User: What chemical problem does this site on a GyrI-like small molecule binding domain-containing protein pose?

Target: MTRLPDFATHYYLRESGPFRSLSELPAGSENPVFLDLLTRHQRDPGYRRRYGRNYIGVRREVEARLRELFIARGGKPRRDHPFYLVLGESSWFHNLNADQRELRIPLSELDPEVTSLTYPDSFIALTRDDKPYYNQVFLLSEVNKLVTRFGIPANDHLIPYERYWETDFELYIEVQLWDTPSIINV

Starting minibinder, 66 residues: SLGVVYYALAVGDTMEEIIAFNKLVIDHQLDREGSDDESEEEREERFERLLESYTAAAKAWIARNQ

Backbone model:
Amino acid sequence: MTRLPDFATHYYLRESGPFRSLSELPAGSENPVFLDLLTRHQRDPGYRRRYGRNYIGVRREVEARLRELFIARGGKPRRDHPFYLVLGESSWFHNLNADQRELRIPLSELDPEVTSLTYPDSFIALTRDDKPYYNQVFLLSEVNKLVTRFGIPANDHLIPYERYWETDFELYIEVQLWDTPSIINV
Amino acid sequence: SLGVVYYALAVGDTMEEIIAFNKLVIDHQLDREGSDDESEEEREERFERLLESYTAAAKAWIARNQ
Repeated sequence: MTRLPDFATHYYLRESGPFRSLSELPAGSENPVFLDLLTRHQRDPGYRRRYGRNYIGVRREVEARLRELFIARGGKPRRDHPFYLVLGESSWFHNLNADQRELRIPLSELDPEVTSLTYPDSFIALTRDDKPYYNQVFLLSEVNKLVTRFGIPANDHLIPYERYWETDFELYIEVQLWDTPSIINV
Repeated sequence: SLGVVYYALAVGDTMEEIIAFNKLVIDHQLDREGSDDESEEEREERFERLLESYTAAAKAWIARNQ
């Protein structure tokens, strides 16, 4: 039986720094940071993340629904848009970009009032209406319930970065933080 | 499913790319759902209907979010 991780990992690009939300960029999709990301996968062989022009709009829409579901479960989000982590670690994120960095936070240090979870990635969890996990948001206190119900995703390092949309993309349990972690601001 | 359209919007930059992603996902969906009795012509008709539906949904989303 796979042991339940007692930490969550935030993956980020070194140049951007941790806990930055694309959804909160000034001017949204017209922000120079995002415009650069649109073509980076074509220009940089160590950068595999792909974005479309509509990414921020889609992300914001999913996040608004996620926030509503979290509130309905008793969450008290302090932000309109969350920061993202994975429960434990993810070989998908570890190998996604060459200049990827990690920040691990013990689950005991996360504030339950502003922490939500989905199985798997929240884009998948909120859009795959043919799956048993559809529209289900979990509180931090419910991690064991989540894992009992859906299991822990396989952390397989053989990931088809160029065609992952042809899979169910059930690669990690996502953790969403609806406040800035105080440990990072010290 | 609606998730297919959201994914295509998130990773496709142009309408041409969005349509290309829709086509790939529809092919995968039809391969999963195919029946022994379906003719090649019937599969193609389902493909074209789904492509039209998903592409219209993507365009409608873009129009709402301009």

Reply: A binder must cover greasy helical surface while accommodating charged neighbours. The target mixes Val58, Phe123 and Trp165 with basic Arg50 and Arg53 and acidic Glu61 and Glu166. All structures and outcomes here are computed, not measured. Each candidate is compared with the reference, the best design so far.

User: The binder's loop residue Asp13 forms a salt bridge and a hydrogen bond with target Arg53. Does D13I strengthen or weaken the complex?

Reply: It is predicted to weaken it greatly, leaving no reliable docking. Isoleucine's side chain can form neither bond, which probably unmoors the loop.

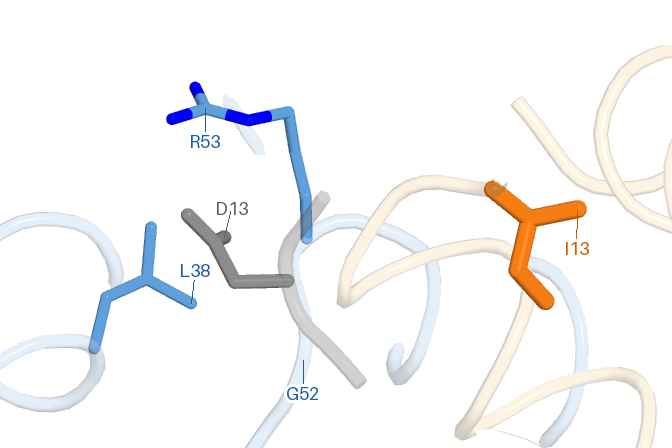
D13I overlaid on the earlier pose near Gly52 and Arg53, with the old side chain gray, the new one orange and target residues blue. Throughout, dashed lines are the polar contacts of just the one model drawn; the text follows the consensus of the predictions, so the two can differ.

User: Binder Gly12, in that loop, grazes target Gly52, Arg53 and Asn54. Is G12N better described as stronger or weaker?

Reply: Stronger, by prediction, and it becomes the reference. Asn12 also only brushes the target. Binder Gly3 gains a backbone hydrogen bond to target Thr127, while binder Glu17 loses its salt bridge to Arg50. Replacing flexible glycine may steady the loop.

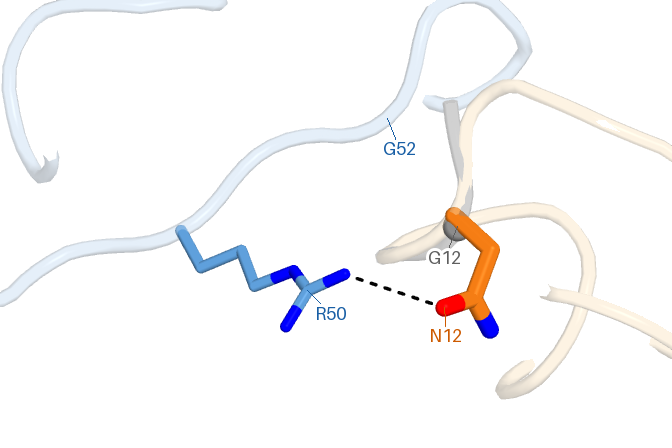
G12N beside target Arg50 and Gly52.

User: Binder Val11, in the first helix, hydrogen-bonds through its backbone to target Arg50; Glu17, in the second, has no lasting contact. How does V11N with E17M rank?

Reply: The reference is predicted to bind far more strongly. The candidate finds no dependable pose, and either swap could be responsible.

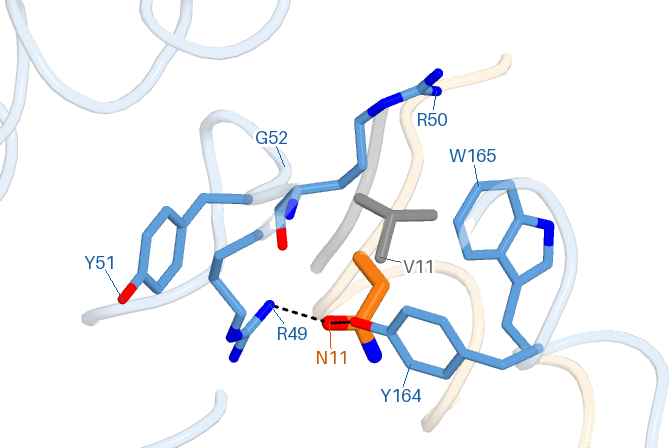
V11N near target Arg50, Tyr51 and Trp165.

User: Were the binder to carry V11A alone, at that same Arg50 contact, how would it fare?

Reply: Likely far worse, with no convincing modelled complex. Alanine retains the backbone, so valine's branched bulk may be what positions the helix end.

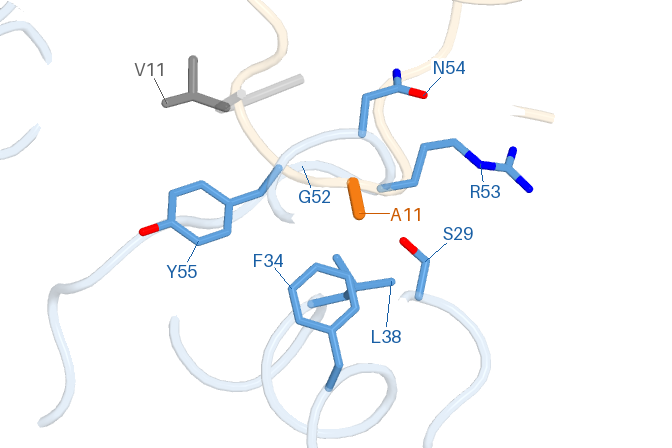
V11A overlaid on the earlier pose near target Gly52, Arg53 and Tyr55.

User: Is V11S, again replacing the valine bonded to Arg50, a stronger or weaker binder?

Reply: Much weaker in the prediction, again without a settled pose. Small and polar replacements alike seem to lack the hydrophobic packing valine supplies.

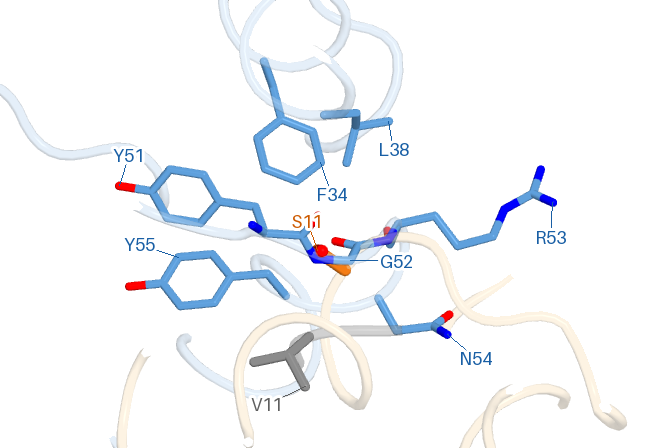
V11S overlaid on the earlier pose near target Tyr51, Gly52 and Arg53.

User: Binder Phe21, in the second helix, rests against target Trp165. How does F21R affect the bound state?

Reply: The modelled bound state is severely destabilised, and its placement becomes uncertain. A flexible, charged chain is presumably a poor substitute for ring-on-ring packing.

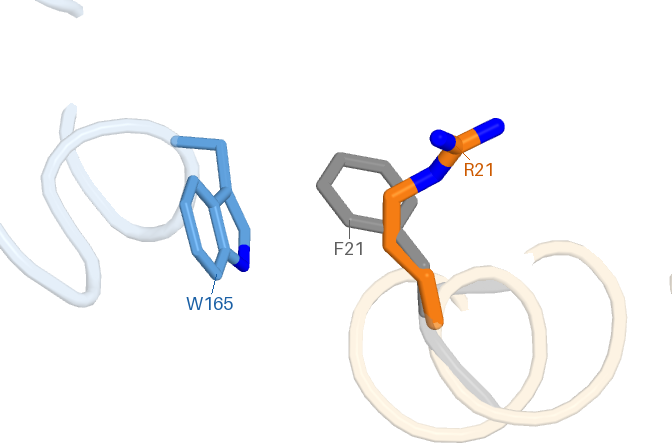
F21R overlaid on the earlier pose beside target Trp165.

User: Binder Trp61, in the third helix, covers target Asn54, Gly57, Val58 and Glu61, hydrogen-bonding to the last. Does W61Y strengthen or weaken the complex?

Reply: It weakens the predicted complex greatly. Tyrosine keeps the Glu61 bond and adds backbone bonds to Gly57 and Val58, but stops packing against Gly57. The broad indole surface may matter more than extra polar contacts.

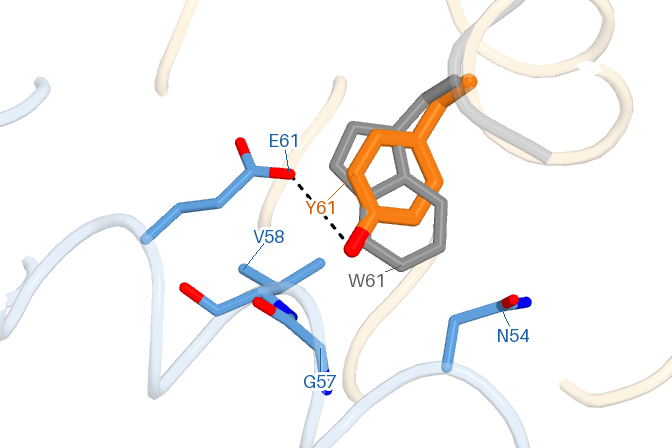
W61Y against target Asn54, Gly57, Val58 and Glu61.

User: Binder Tyr6, in the first helix, lies against target Val58, Val62 and Thr127 and hydrogen-bonds to Glu61. Which describes Y6K, stronger or weaker?

Reply: A weaker predicted binder. Lysine pairs with Glu61 and still touches Val58, but leaves Val62 and Thr127. The salt bridge apparently cannot repay the lost ring packing.

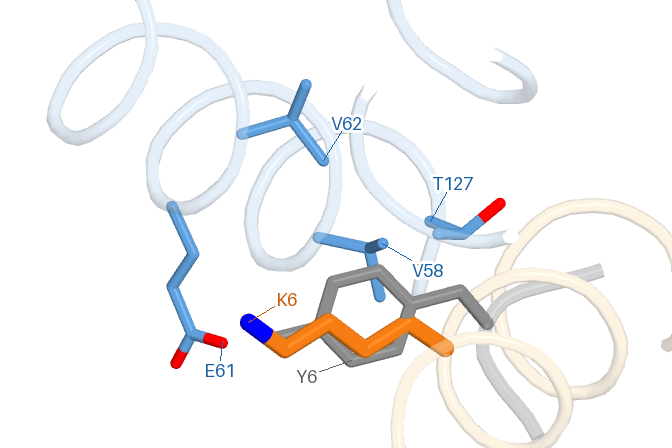
Y6K among target Val58, Glu61, Val62 and Thr127.

User: Binder Leu24, in the second helix, hardly reaches target Arg163 and Glu166. Which binds more strongly, L24R or the reference?

Reply: The candidate appears stronger in the model and is carried forward. Arg24 forms a salt bridge with Glu166 and lies against Arg163, while binder Phe21 also reaches Glu166. These gains seem to outweigh the nearby like charge.

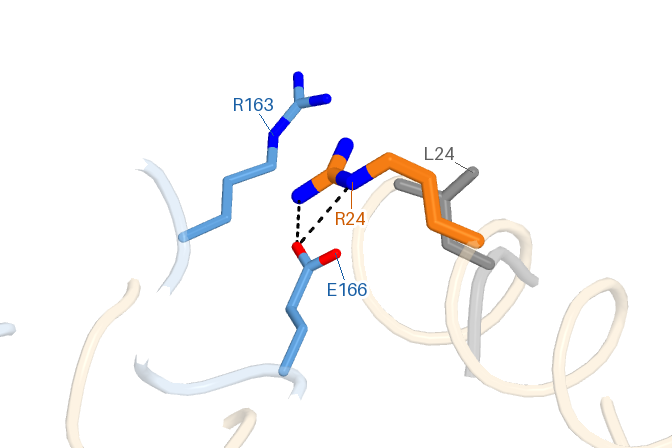
L24R beside target Arg163 and Glu166.

User: Binder Glu17 now just skims target Arg50. How would the binder fare with E17K?

Reply: Likely worse, the prediction says. Lysine brings positive charge close to Arg50, and binder Val11 stops packing against that arginine. Repulsion is a plausible cause.

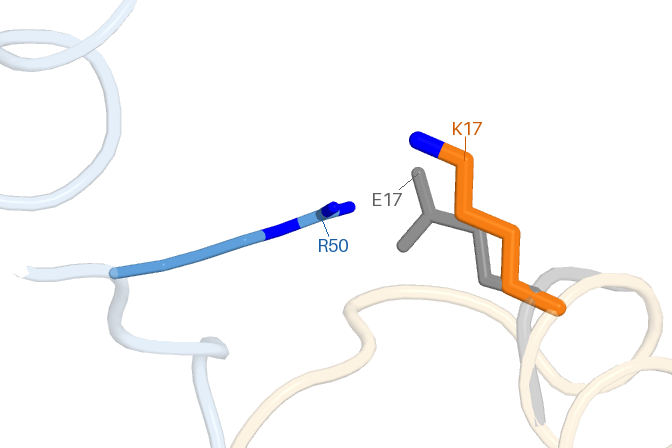
E17K near target Arg50.

User: Binder Asp13 packs against and hydrogen-bonds to target Arg53, while Glu17 skims Arg50. Is D13G with E17D stronger or weaker?

Reply: Far weaker, as computed. Gly13 keeps only a backbone bond to Arg53, Asp17 makes no persistent contact, and binder Val11 loses its hold on Arg50. Shortening both side chains may loosen this region, but their effects cannot be separated.

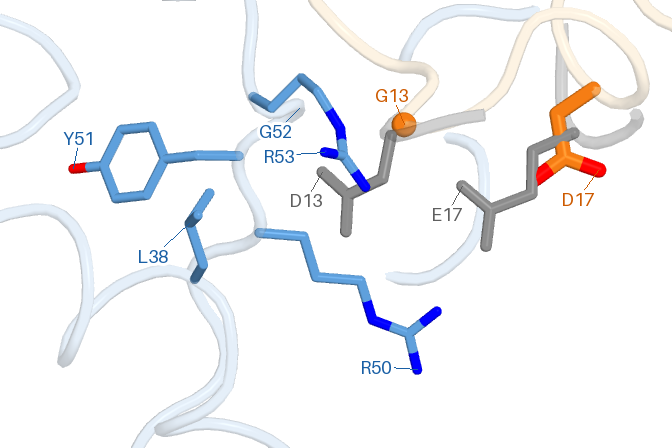
D13G and E17D near target Arg50, Gly52 and Arg53.

User: Binder Ser1 brushes target Arg128, Asp129 and Asp130, and Arg24 bridges to Glu166. What does S1H with R24K do to the bound state?

Reply: It is predicted to destabilise it. His1 only grazes Asp129, and Lys24 settles against target Trp165 without the salt bridge. That loss may contribute, though neither swap is isolated.

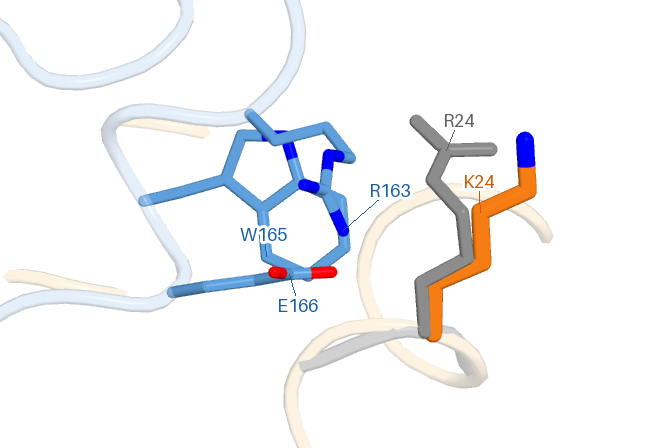
R24K near target Arg163, Trp165 and Glu166.

User: Returning to binder Glu17 and its faint touch on target Arg50, does E17A strengthen or weaken the complex?

Reply: It weakens the modelled complex. Alanine makes no lasting contact, and binder Val11 again stops packing on Arg50. Since both removing and reversing the charge cost something, glutamate may help through longer-range attraction.

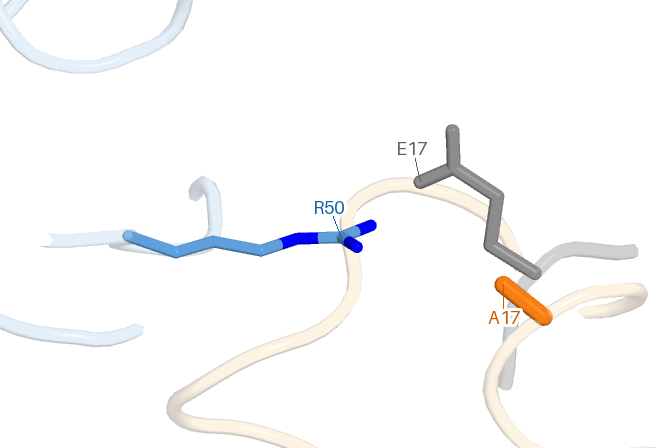
E17A near target Arg50.

User: Binder Tyr7, in the first helix, sits against target Phe123, Ile124 and Trp165. Would you call Y7L stronger or weaker?

Reply: Neither; predicted binding is about equivalent, so Tyr7 stays. Leucine keeps Phe123 and Trp165 and trades Ile124 for Tyr164. Hydrophobic bulk seems sufficient here.

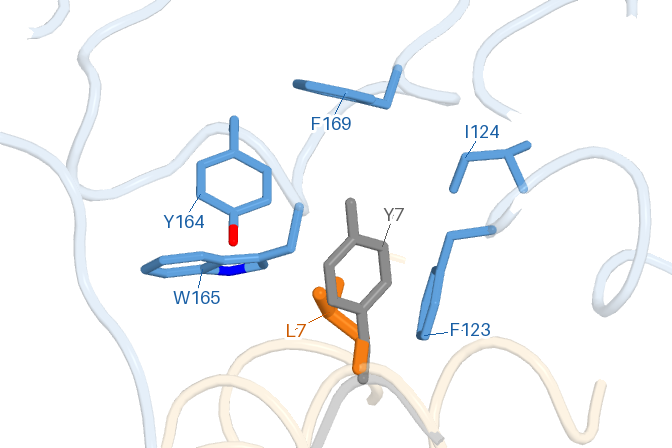
Y7L among target Phe123, Ile124, Tyr164 and Trp165.

User: Binder Arg24 contacts target Arg163 and pairs with Glu166. How does R24I rank against the reference?

Reply: The reference is expected to bind more strongly. Isoleucine scarcely reaches Glu166, much like the original leucine. Arginine's reach and guanidinium group probably suit this charged edge better.

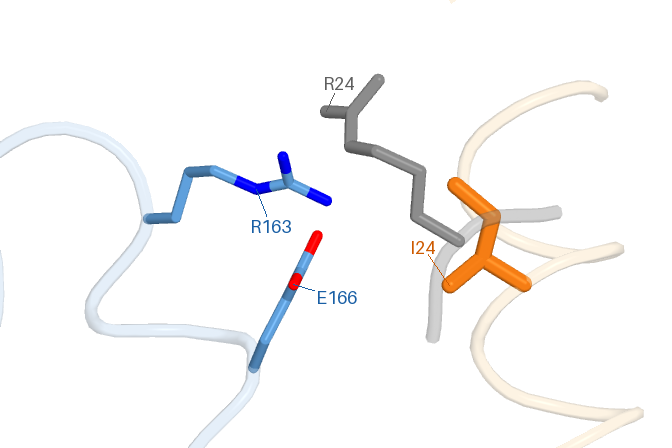
R24I beside target Arg163 and Glu166.

User: Binder Gly3, in the first helix, has a backbone bond to target Thr127, and Val25, in the second, grazes Glu166. How would G3W with V25A fare?

Reply: Likely better, by prediction, and both swaps enter the reference. Trp3 keeps the backbone bond and spreads over target Phe123, Thr127, Arg128 and Trp165, while Ala25 just brushes Trp165. Binder His28 engages Trp165 and Glu166, though Val11 lets go of Arg50. The added aromatic surface is a plausible contributor, but neither swap is tested alone.

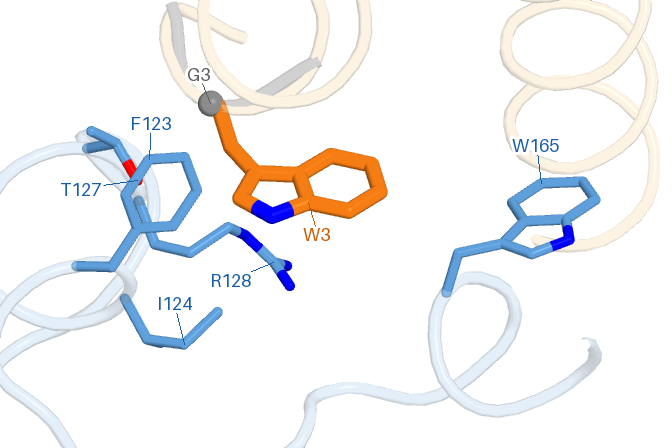
G3W among target Phe123, Thr127, Arg128 and Trp165.

User: Binder Asn12 only lightly touches target Gly52, Arg53 and Asn54. Is N12G stronger or weaker?

Reply: Much weaker in the prediction. Glycine grazes the same residues, and binder Glu17 and Arg24 regain their salt bridges, yet Trp3 loses target Phe123 and Trp165, and His28 loses Trp165. Local contacts don't explain this; loop shape may influence how the whole binder sits.

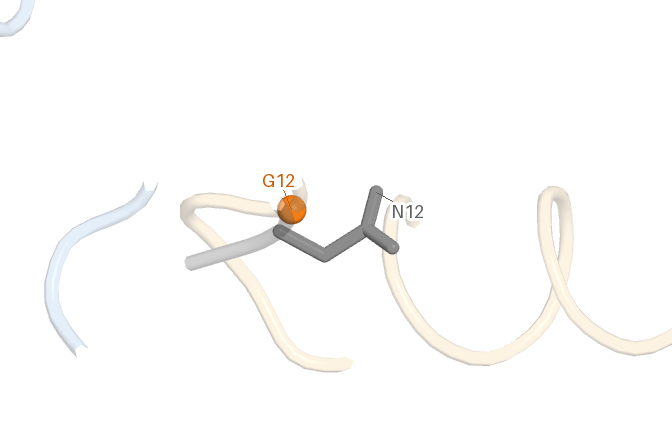
N12G, with no target residue close enough to be drawn.

User: Which design is best overall?

Reply: The one carrying G3W, G12N, L24R and V25A. It is predicted to bind far better than the start, with a confidently modelled interface.

Final sequence: SLWVVYYALAVNDTMEEIIAFNKRAIDHQLDREGSDDESEEEREERFERLLESYTAAAKAWIARNQ

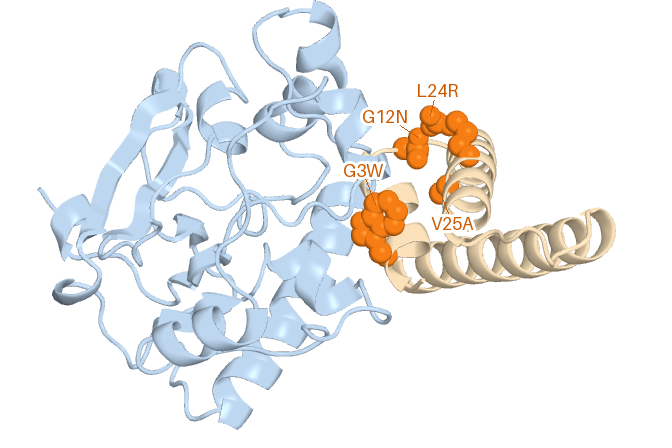
The final complex, with the target pale blue, the binder pale orange and side chains differing from the start as orange spheres.

User: What does this target want from a binder?

Reply: The predictions favor large rings on two patches. Binder Tyr6 and Trp61 cover the target helix around Val58 and hydrogen-bond to Glu61. Binder Trp3, Tyr7 and Phe21 gather around target Trp165, with Trp3 and Tyr7 also reaching Phe123; leucine can serve at position 7.

Near target Arg50 and Arg53, they favor binder Val11, Asn12, Asp13 and Glu17. Arginine is preferred at binder position 24, although its salt bridge is absent from the final model, where binder His28 meets target Glu166 and Arg32 pairs with Asp168.

They disfavor positive charges replacing the binder's rings at 6 and 21, a smaller ring at 61, small or polar residues at 11, glycine at 12, and removing the acids at 13 and 17.